Redesigning a minibinder for dephospho-CoA kinase

The target was dephospho-CoA kinase from Pseudomonadota.

Target sequence: MFTVGLTGGIGSGKSTVADCFTALGVPVIDTDVIARELTAPARGTPPDARPAGGLGAAPGGAALNAIRATFGEAVMQADGTLDRAALRRRIFADHAARHQLEAILHPRIRQVVGQTLATLTAPYALIVIPLLVQRQDHPQGAGRGCKADKSATTTHRPEGERLAAYPLRVETSGYQDVLNRVLVVDCPEEAQIARVMARNGLTHAEIKAILAAQAGRAERLAVADDIIVNTASLEALRAEVAALHQRYLALAAAPSP

Starting binder: MRSNLSRRERRRLGRLLREILREAFYFEAAGLLTEDEVLEEAEKALEKYKEGASEEEFMRFFD

Backbone model:
Amino acid sequence: MFTVGLTGGIGSGKSTVADCFTALGVPVIDTDVIARELTAPARGTPPDARPAGGLGAAPGGAALNAIRATFGEAVMQADGTLDRAALRRRIFADHAARHQLEAILHPRIRQVVGQTLATLTAPYALIVIPLLVQRQDHPQGAGRGCKADKSATTTHRPEGERLAAYPLRVETSGYQDVLNRVLVVDCPEEAQIARVMARNGLTHAEIKAILAAQAGRAERLAVADDIIVNTASLEALRAEVAALHQRYLALAAAPSP
Amino acid sequence: MRSNLSRRERRRLGRLLREILREAFYFEAAGLLTEDEVLEEAEKALEKYKEGASEEEFMRFFD
Repeated sequence: MFTVGLTGGIGSGKSTVADCFTALGVPVIDTDVIARELTAPARGTPPDARPAGGLGAAPGGAALNAIRATFGEAVMQADGTLDRAALRRRIFADHAARHQLEAILHPRIRQVVGQTLATLTAPYALIVIPLLVQRQDHPQGAGRGCKADKSATTTHRPEGERLAAYPLRVETSGYQDVLNRVLVVDCPEEAQIARVMARNGLTHAEIKAILAAQAGRAERLAVADDIIVNTASLEALRAEVAALHQRYLALAAAPSP
Repeated sequence: MRSNLSRRERRRLGRLLREILREAFYFEAAGLLTEDEVLEEAEKALEKYKEGASEEEFMRFFD
């Protein structure tokens, strides 16, 4: 099945874009929902307890059991849920521990995605993926060669050029081999700040500091095969999604060697 | 509160703040925090930063 990864920074409107694709009949798989279900305790959840806005079924507790086995009871709450603060402390600035967590989560999320895709008959599917921030690195500008802007443009990439051909940090999420294209939701920084301010009492300067902790705009665009620019107009967004939908239908119908 | 920190101490606390925020986004990307929870964690960390908490006290943020 042809697959399109959807990602974007905090406050970019990623969920709104996903909703626009759903309205066109496109199945949407949300990996954040899958990951949360995998790390929740096993409960024998009824089949109708599905997450809103996404497709996917995950056995509860599978990753949670592996996390406990790897990191110990110190990362568990008394009620059997994950102690997320303790886990964050355990992996803080510890590359080996972080790699262990990724090794637990990525294969299991990919398995659920693959199982979900196998149940679909649509021409293509949208997979909502995290925008994984690169783990580097020094803000000292590790040299004049820091710019890797060969893919920092806002133009579409040619078909058949895979994300793995670039030295990108997104590959640490483990999705590169299941995606045919990556769609990035981009928006002006001031629009991101405004959307986040609408949800909480943080100041403009504080939100700007939070956004600086994510990958910069150039880095986000470097992983994109396609870009939607979210300017806060829902009608413009729907029109861009409709155009991309026609393109993805055509790409999904094209033979691939 | 913040009047008790040297410039060097404040710069060190600023680096820790940025690392905490990056780790929160890493957790969000792993599905262990929602976007709203990242913002809540960020708000708490920013409050500690503005208060001028000691480096040791700041590292207890995860508690």

All structures and outcomes here were predicted by computation, and none was measured in an experiment.

Round 1. The binder first received F25W+E35Q. F25 had rested against the target's I10, I210, A213 and Q214, while E35 touched target I10 and formed a salt bridge with R199. Against the target, the pair made for an essentially unchanged binder in the prediction, and was not kept. The pose shifted: W25 lost target I210, and Q35 traded the salt bridge for a hydrogen bond to the backbone of target G8. Neither a larger ring nor a neutral amide seemed to offer a net advantage.

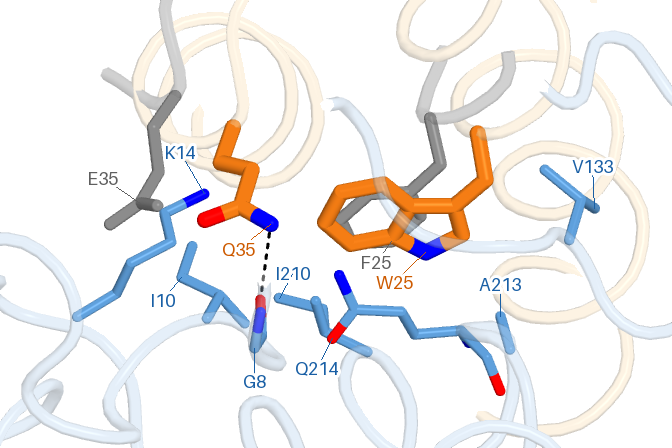
F25W+E35Q near target G8, I10, I210 and A213, with old side chains gray, new ones orange and target residues blue. The close-ups each come from a single predicted structure, whose polar contacts are dashed; only those that persist from model to model count as bonds in the text.

Round 2. L33E+E35K+L39H altered a loop leucine that grazed target R36 and R88, the glutamate paired with target R199, and a leucine nestled among target I10, V196 and I210. The variant showed far poorer predicted binding. No reliable pose emerged, but a polar histidine in a hydrophobic patch and a lysine facing an arginine were both plausible causes.

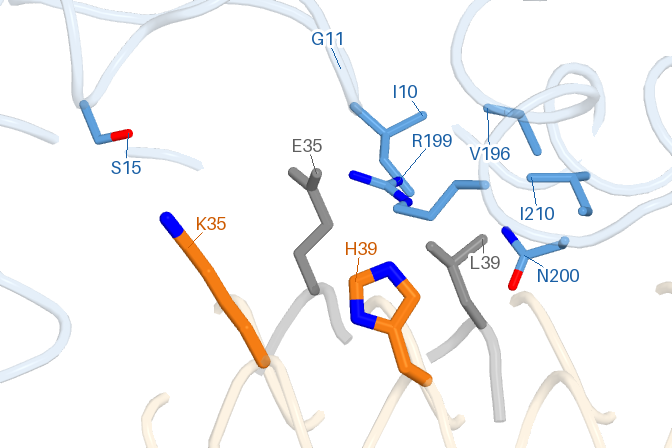
L39H and E35K beside target I10, V196, R199 and I210.

Round 3. Next came I20Q+L33F+F62W. Binder I20 and F62 had both leaned on target F92, with F62 also reaching R88 and R89, while L33 made only glancing contacts. This variant was predicted to be a weaker binder than the best design so far. It could not be placed confidently, so disrupted packing around target F92 remained only a possible explanation.

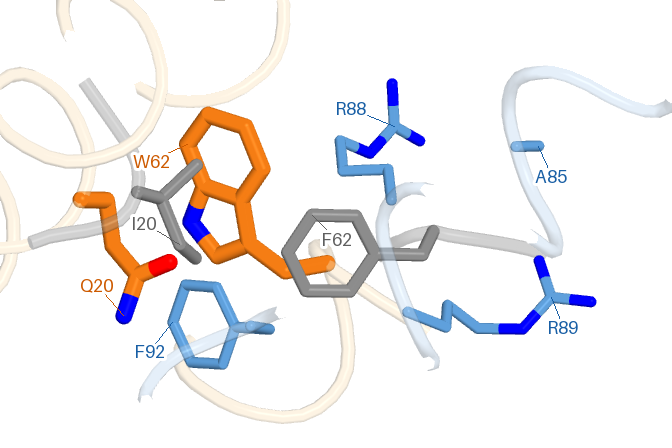
F62W and I20Q with target R88, R89 and F92.

Round 4. In R22G+Y26I+K50R, the old arginine had touched target A213, the tyrosine had lain against target R98, E102 and L132, and the lysine had paired with target E206. The computed verdict was a loss. There was no trustworthy pose to inspect, though glycine can loosen a helix and isoleucine lacks tyrosine's reach.

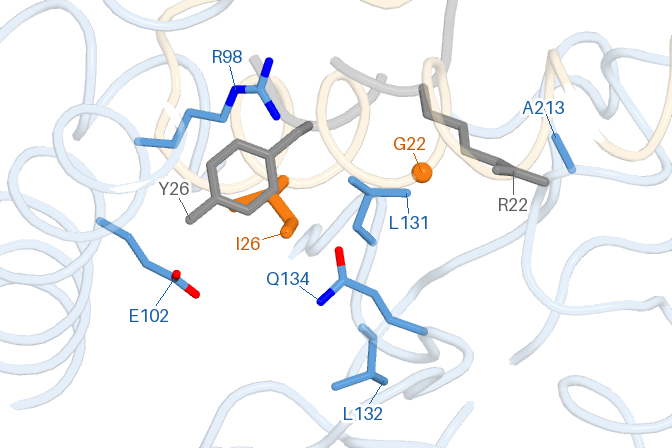
Y26I and R22G near target R98, E102, L132 and A213.

Round 5. E23W+F25L+M59Q replaced two neighbors of target F92, binder E23 and M59, along with the ring beside target I10 and I210. E23 had also formed a salt bridge with target R98. With these in place, the modelled binder underperformed the best design so far. Its placement was uncertain, and it may have missed the charge pair, the hydrophobic packing or both.

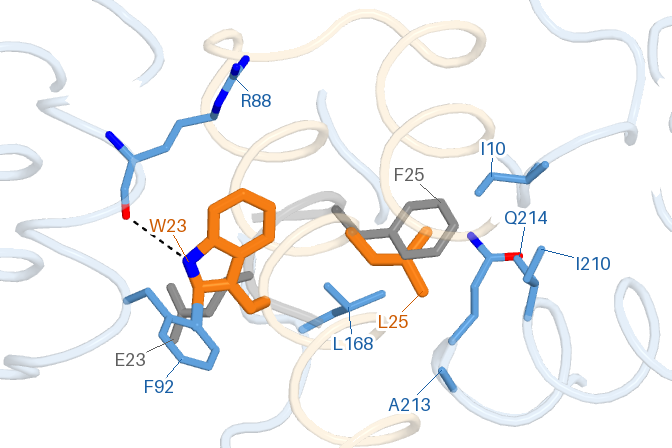
F25L and E23W with target I10, R88, F92 and I210.

Round 6. A30K+L46Y changed an alanine that scarcely reached target A35 and L105, and a leucine lying on target E206 and I210. Predicted binding rose, and both changes were carried forward. K30 formed a salt bridge with target E102, while Y46 kept the leucine's partners. The new charge pair and the broader aromatic surface could each have helped.

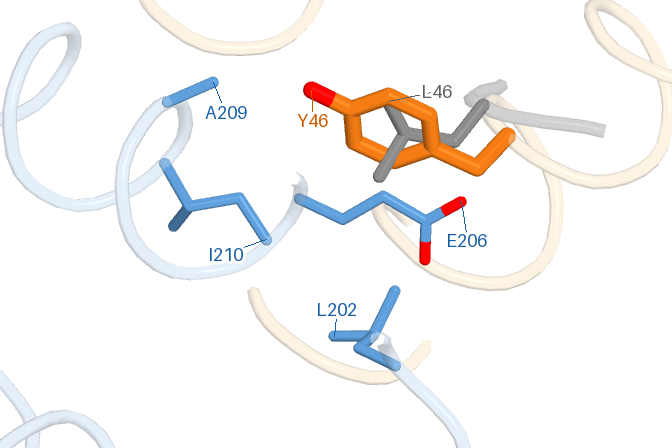
L46Y beside target L202, E206, A209 and I210.

Round 7. L33R+E35R+L39F followed. Binder L33 now touched target R88, E35 met target I10 and K14, and L39 sat among target I10, V196, N200 and I210. The trio made for a far worse predicted binder, with no dependable pose. As in round 2, positive charge had been put near basic target residues and L39 had become a ring, so repulsion and poor fit could not be told apart.

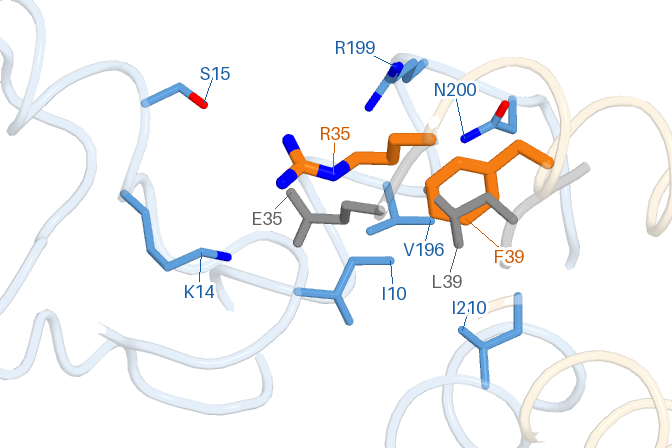
L39F and E35R near target I10, K14, V196 and R199.

Round 8. R18M+A29G replaced an arginine with no lasting target contact and an alanine resting on target P130. The variant showed much poorer computed binding and had no convincing pose. Glycine may have cost a close contact and some helix stability, although the two changes were not tested separately.

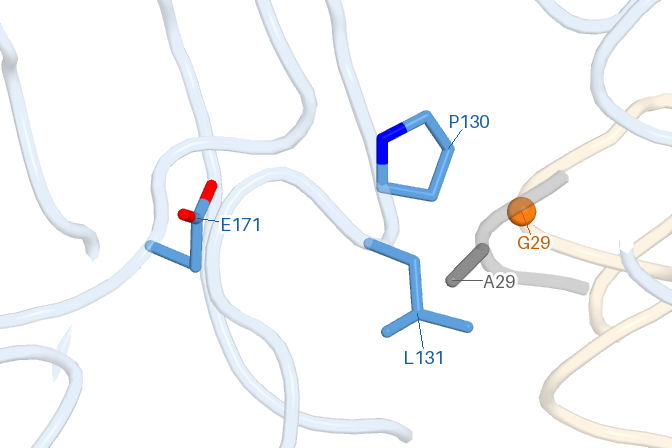
A29G with target P130, L131 and E171.

Round 9. E23D+Y46E+M59L shortened the glutamate touching target F92 and R98, replaced the tyrosine on target E206 and I210, and swapped the methionine on target F92. The result was a weaker predicted binder than the best design so far. Its pose was unresolved, but exchanging a ring for a negative charge beside target E206 was a reasonable suspect.

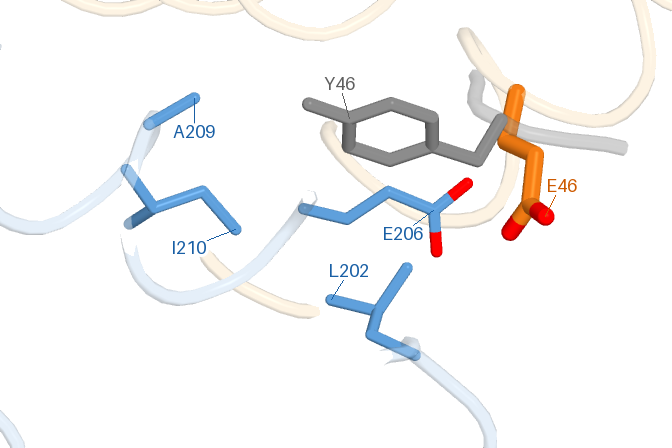
Y46E beside target L202, E206, A209 and I210.

Round 10. E19V+E28K+E43R removed three binder glutamates. E19 had touched target F92, E28 had sat near target D32, and E43 had met target L202 and hydrogen-bonded to the backbone of G201. The computed verdict was a large gain, and all three were kept. V19 covered target F92 and A93, K28 formed a salt bridge with target D32, and R43 lay against target E206. The set probably matched the surface better, offering a hydrophobic group to an aromatic ring and positive charges to acids.

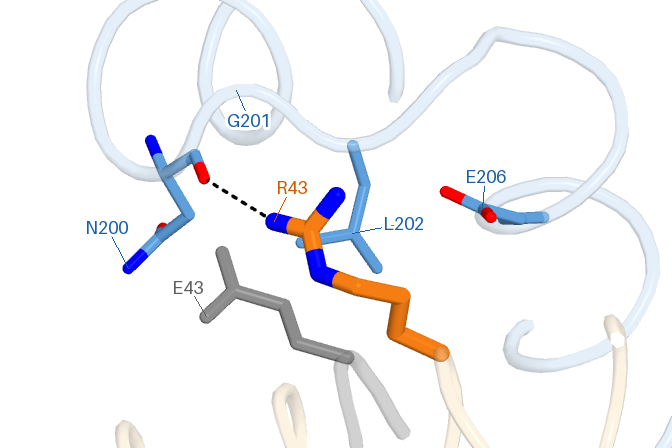
E43R with target N200, G201, L202 and E206.

Round 11. L17M+E35A changed a leucine that brushed target A209 and the glutamate on target I10. With these in place, the binder roughly matched the best design so far in the prediction, and neither was adopted. M17 remained peripheral, and A35 only grazed target R199. Together with round 1, this suggested that position 35 could do without its negative charge.

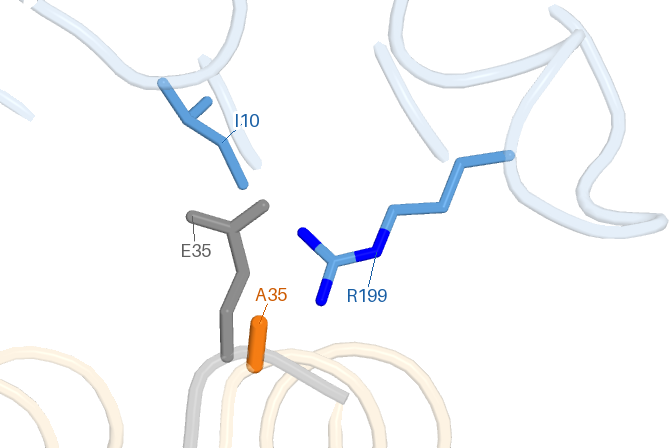
E35A beside target I10 and R199.

Round 12. In F27Y+D63R, the old ring had been packed among target L87, R88, I91 and L101, and the terminal aspartate had hardly reached target R89. Predicted binding stayed about level, so the pair was set aside. Y27 hydrogen-bonded to the backbone of target R88 but lost L87 and L101, while R63 paired with target E159. New polar contacts may simply have offset lost packing.

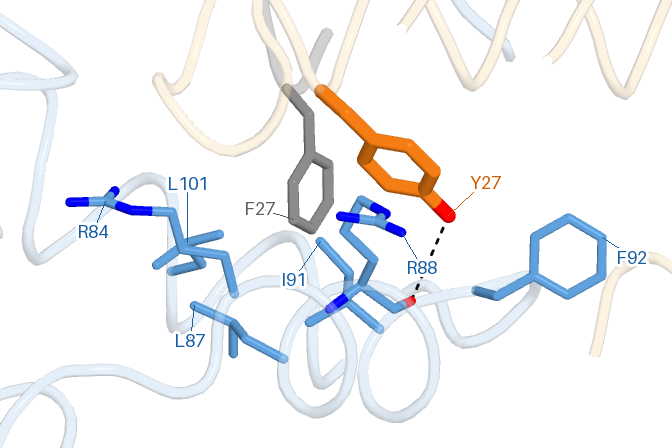
F27Y among target L87, R88, I91 and L101.

Round 13. V19E+R43E+E57D restored two glutamates, replacing the valine on target F92 and A93 and the arginine on target E206. Binder E57 had no regular target partner. These changes made for a far worse predicted binder. E19 and E43 resumed their old contacts, D57 stayed off the interface, and binder K28 ended up near the like charge of target K14. This suggested that V19, R43 or both had mattered in round 10, assuming E57D did little.

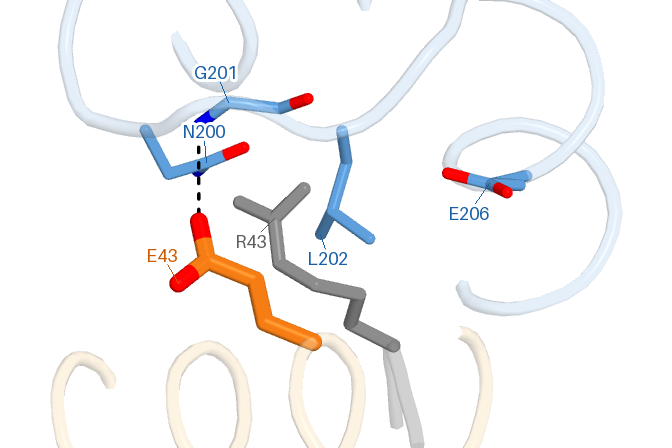
R43E with target N200, G201, L202 and E206.

Round 14. R18M+A42G+D63Q changed the unengaged arginine, an alanine on target I210 and the aspartate at the edge of target R89. The variant showed better predicted binding and became the best design so far. M18 settled onto target A212 and A213, Q63 gained packing and a backbone hydrogen bond with target R89, and G42 nearly lost target I210. Methionine plausibly suited the two alanines, which pointed toward A29G as the problem in round 8.

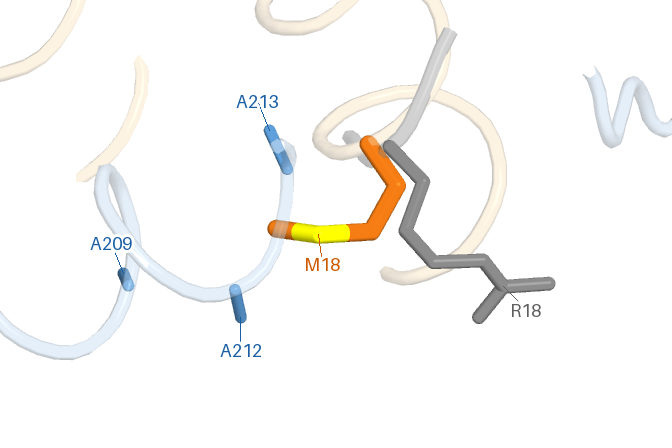
R18M beside target A209, A212 and A213.

Round 15. M18A+L33F trimmed the methionine on target A212 and A213 and enlarged the loop leucine that skimmed target R88. This variant was computed to be a weaker binder than the best design so far. A18 no longer held a target contact, while F33 lay against target R88. Lost methionine packing was the simplest reading, though L33F had also been part of a predicted loss in round 3.

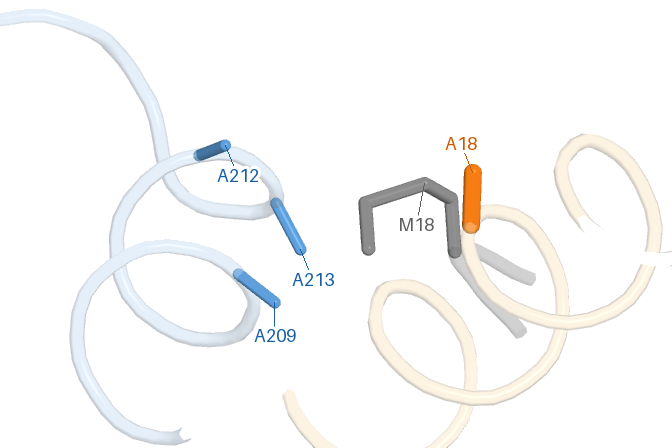
M18A beside target A209, A212 and A213.

Round 16. L21M+A24D replaced a leucine on target I210 and A213 and an alanine just within reach of target R88. The predicted verdict was a large loss. M21 kept only target I210, yet D24 gained a salt bridge with target R88, so the contacts did not readily explain the size of the drop. Stripping water from aspartate in a tight space may have cost more than the bridge returned.

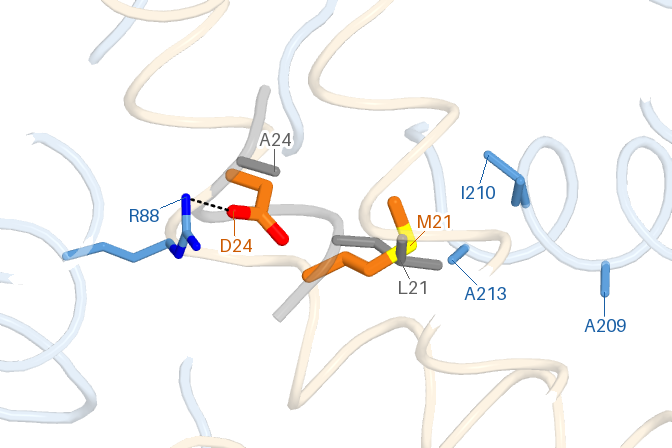
L21M+A24D with target R88, A209, I210 and A213.

Round 17. M18E+R22K+F62S changed the methionine on target A212 and A213, the arginine on target R135 and A213, and the ring on target R88. With these in place, the binder was predicted to underperform the best design so far. E18 found no stable partner, K22 moved to target L168, and S62 merely brushed target R89. All three gave up their earlier packing, so any could have contributed.

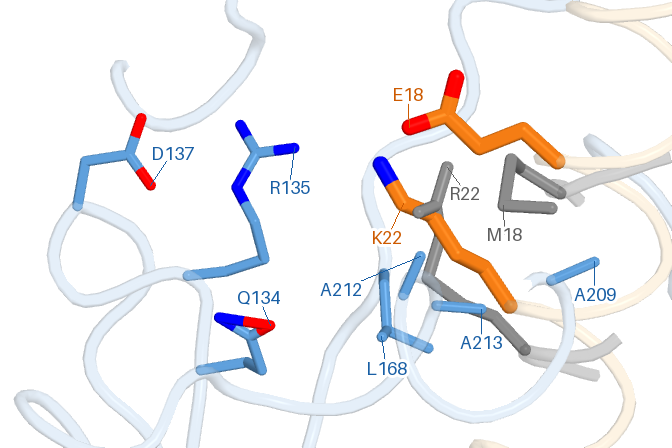
R22K and M18E near target R135, L168, A212 and A213.

The best design overall came from round 14 and was predicted to bind far better than the start, with a confidently modelled interface. It carried R18M+E19V+E28K+A30K+A42G+E43R+L46Y+D63Q.

Final binder: MRSNLSRRERRRLGRLLMVILREAFYFKAKGLLTEDEVLEEGRKAYEKYKEGASEEEFMRFFQ

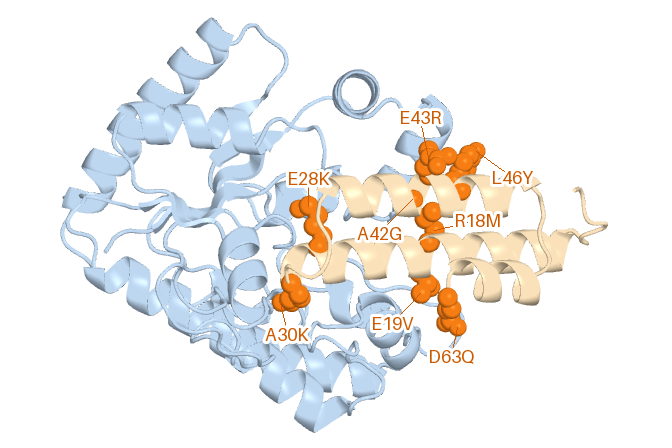
The whole final complex, with the target pale blue, the binder pale orange and side chains that differ from the start as orange spheres.

For this target, the predictions favored hydrophobic cover on two patches. Binder M18, L21, F25 and L39 covered the surface formed by target I10, V196, I210, A212 and A213, with Y46 alongside. Binder V19, I20 and M59 surrounded target F92, while the rings of F27 and F62 lay against target R88. They also favored positive side chains facing acids: binder K28 at target D32, K30 at target E102 and R43 at target E206. Since changes always came in groups, these individual roles remain inferences.

The predictions argued against sets that put acids at binder positions 18, 19, 24, 43 or 46, glycine at 22 or 29, or a positive charge at 35 together with a ring at 39. They favored keeping leucine at 39 and alanine at 24 and 29, and adding complementary charges where the hydrophobic packing could stay intact.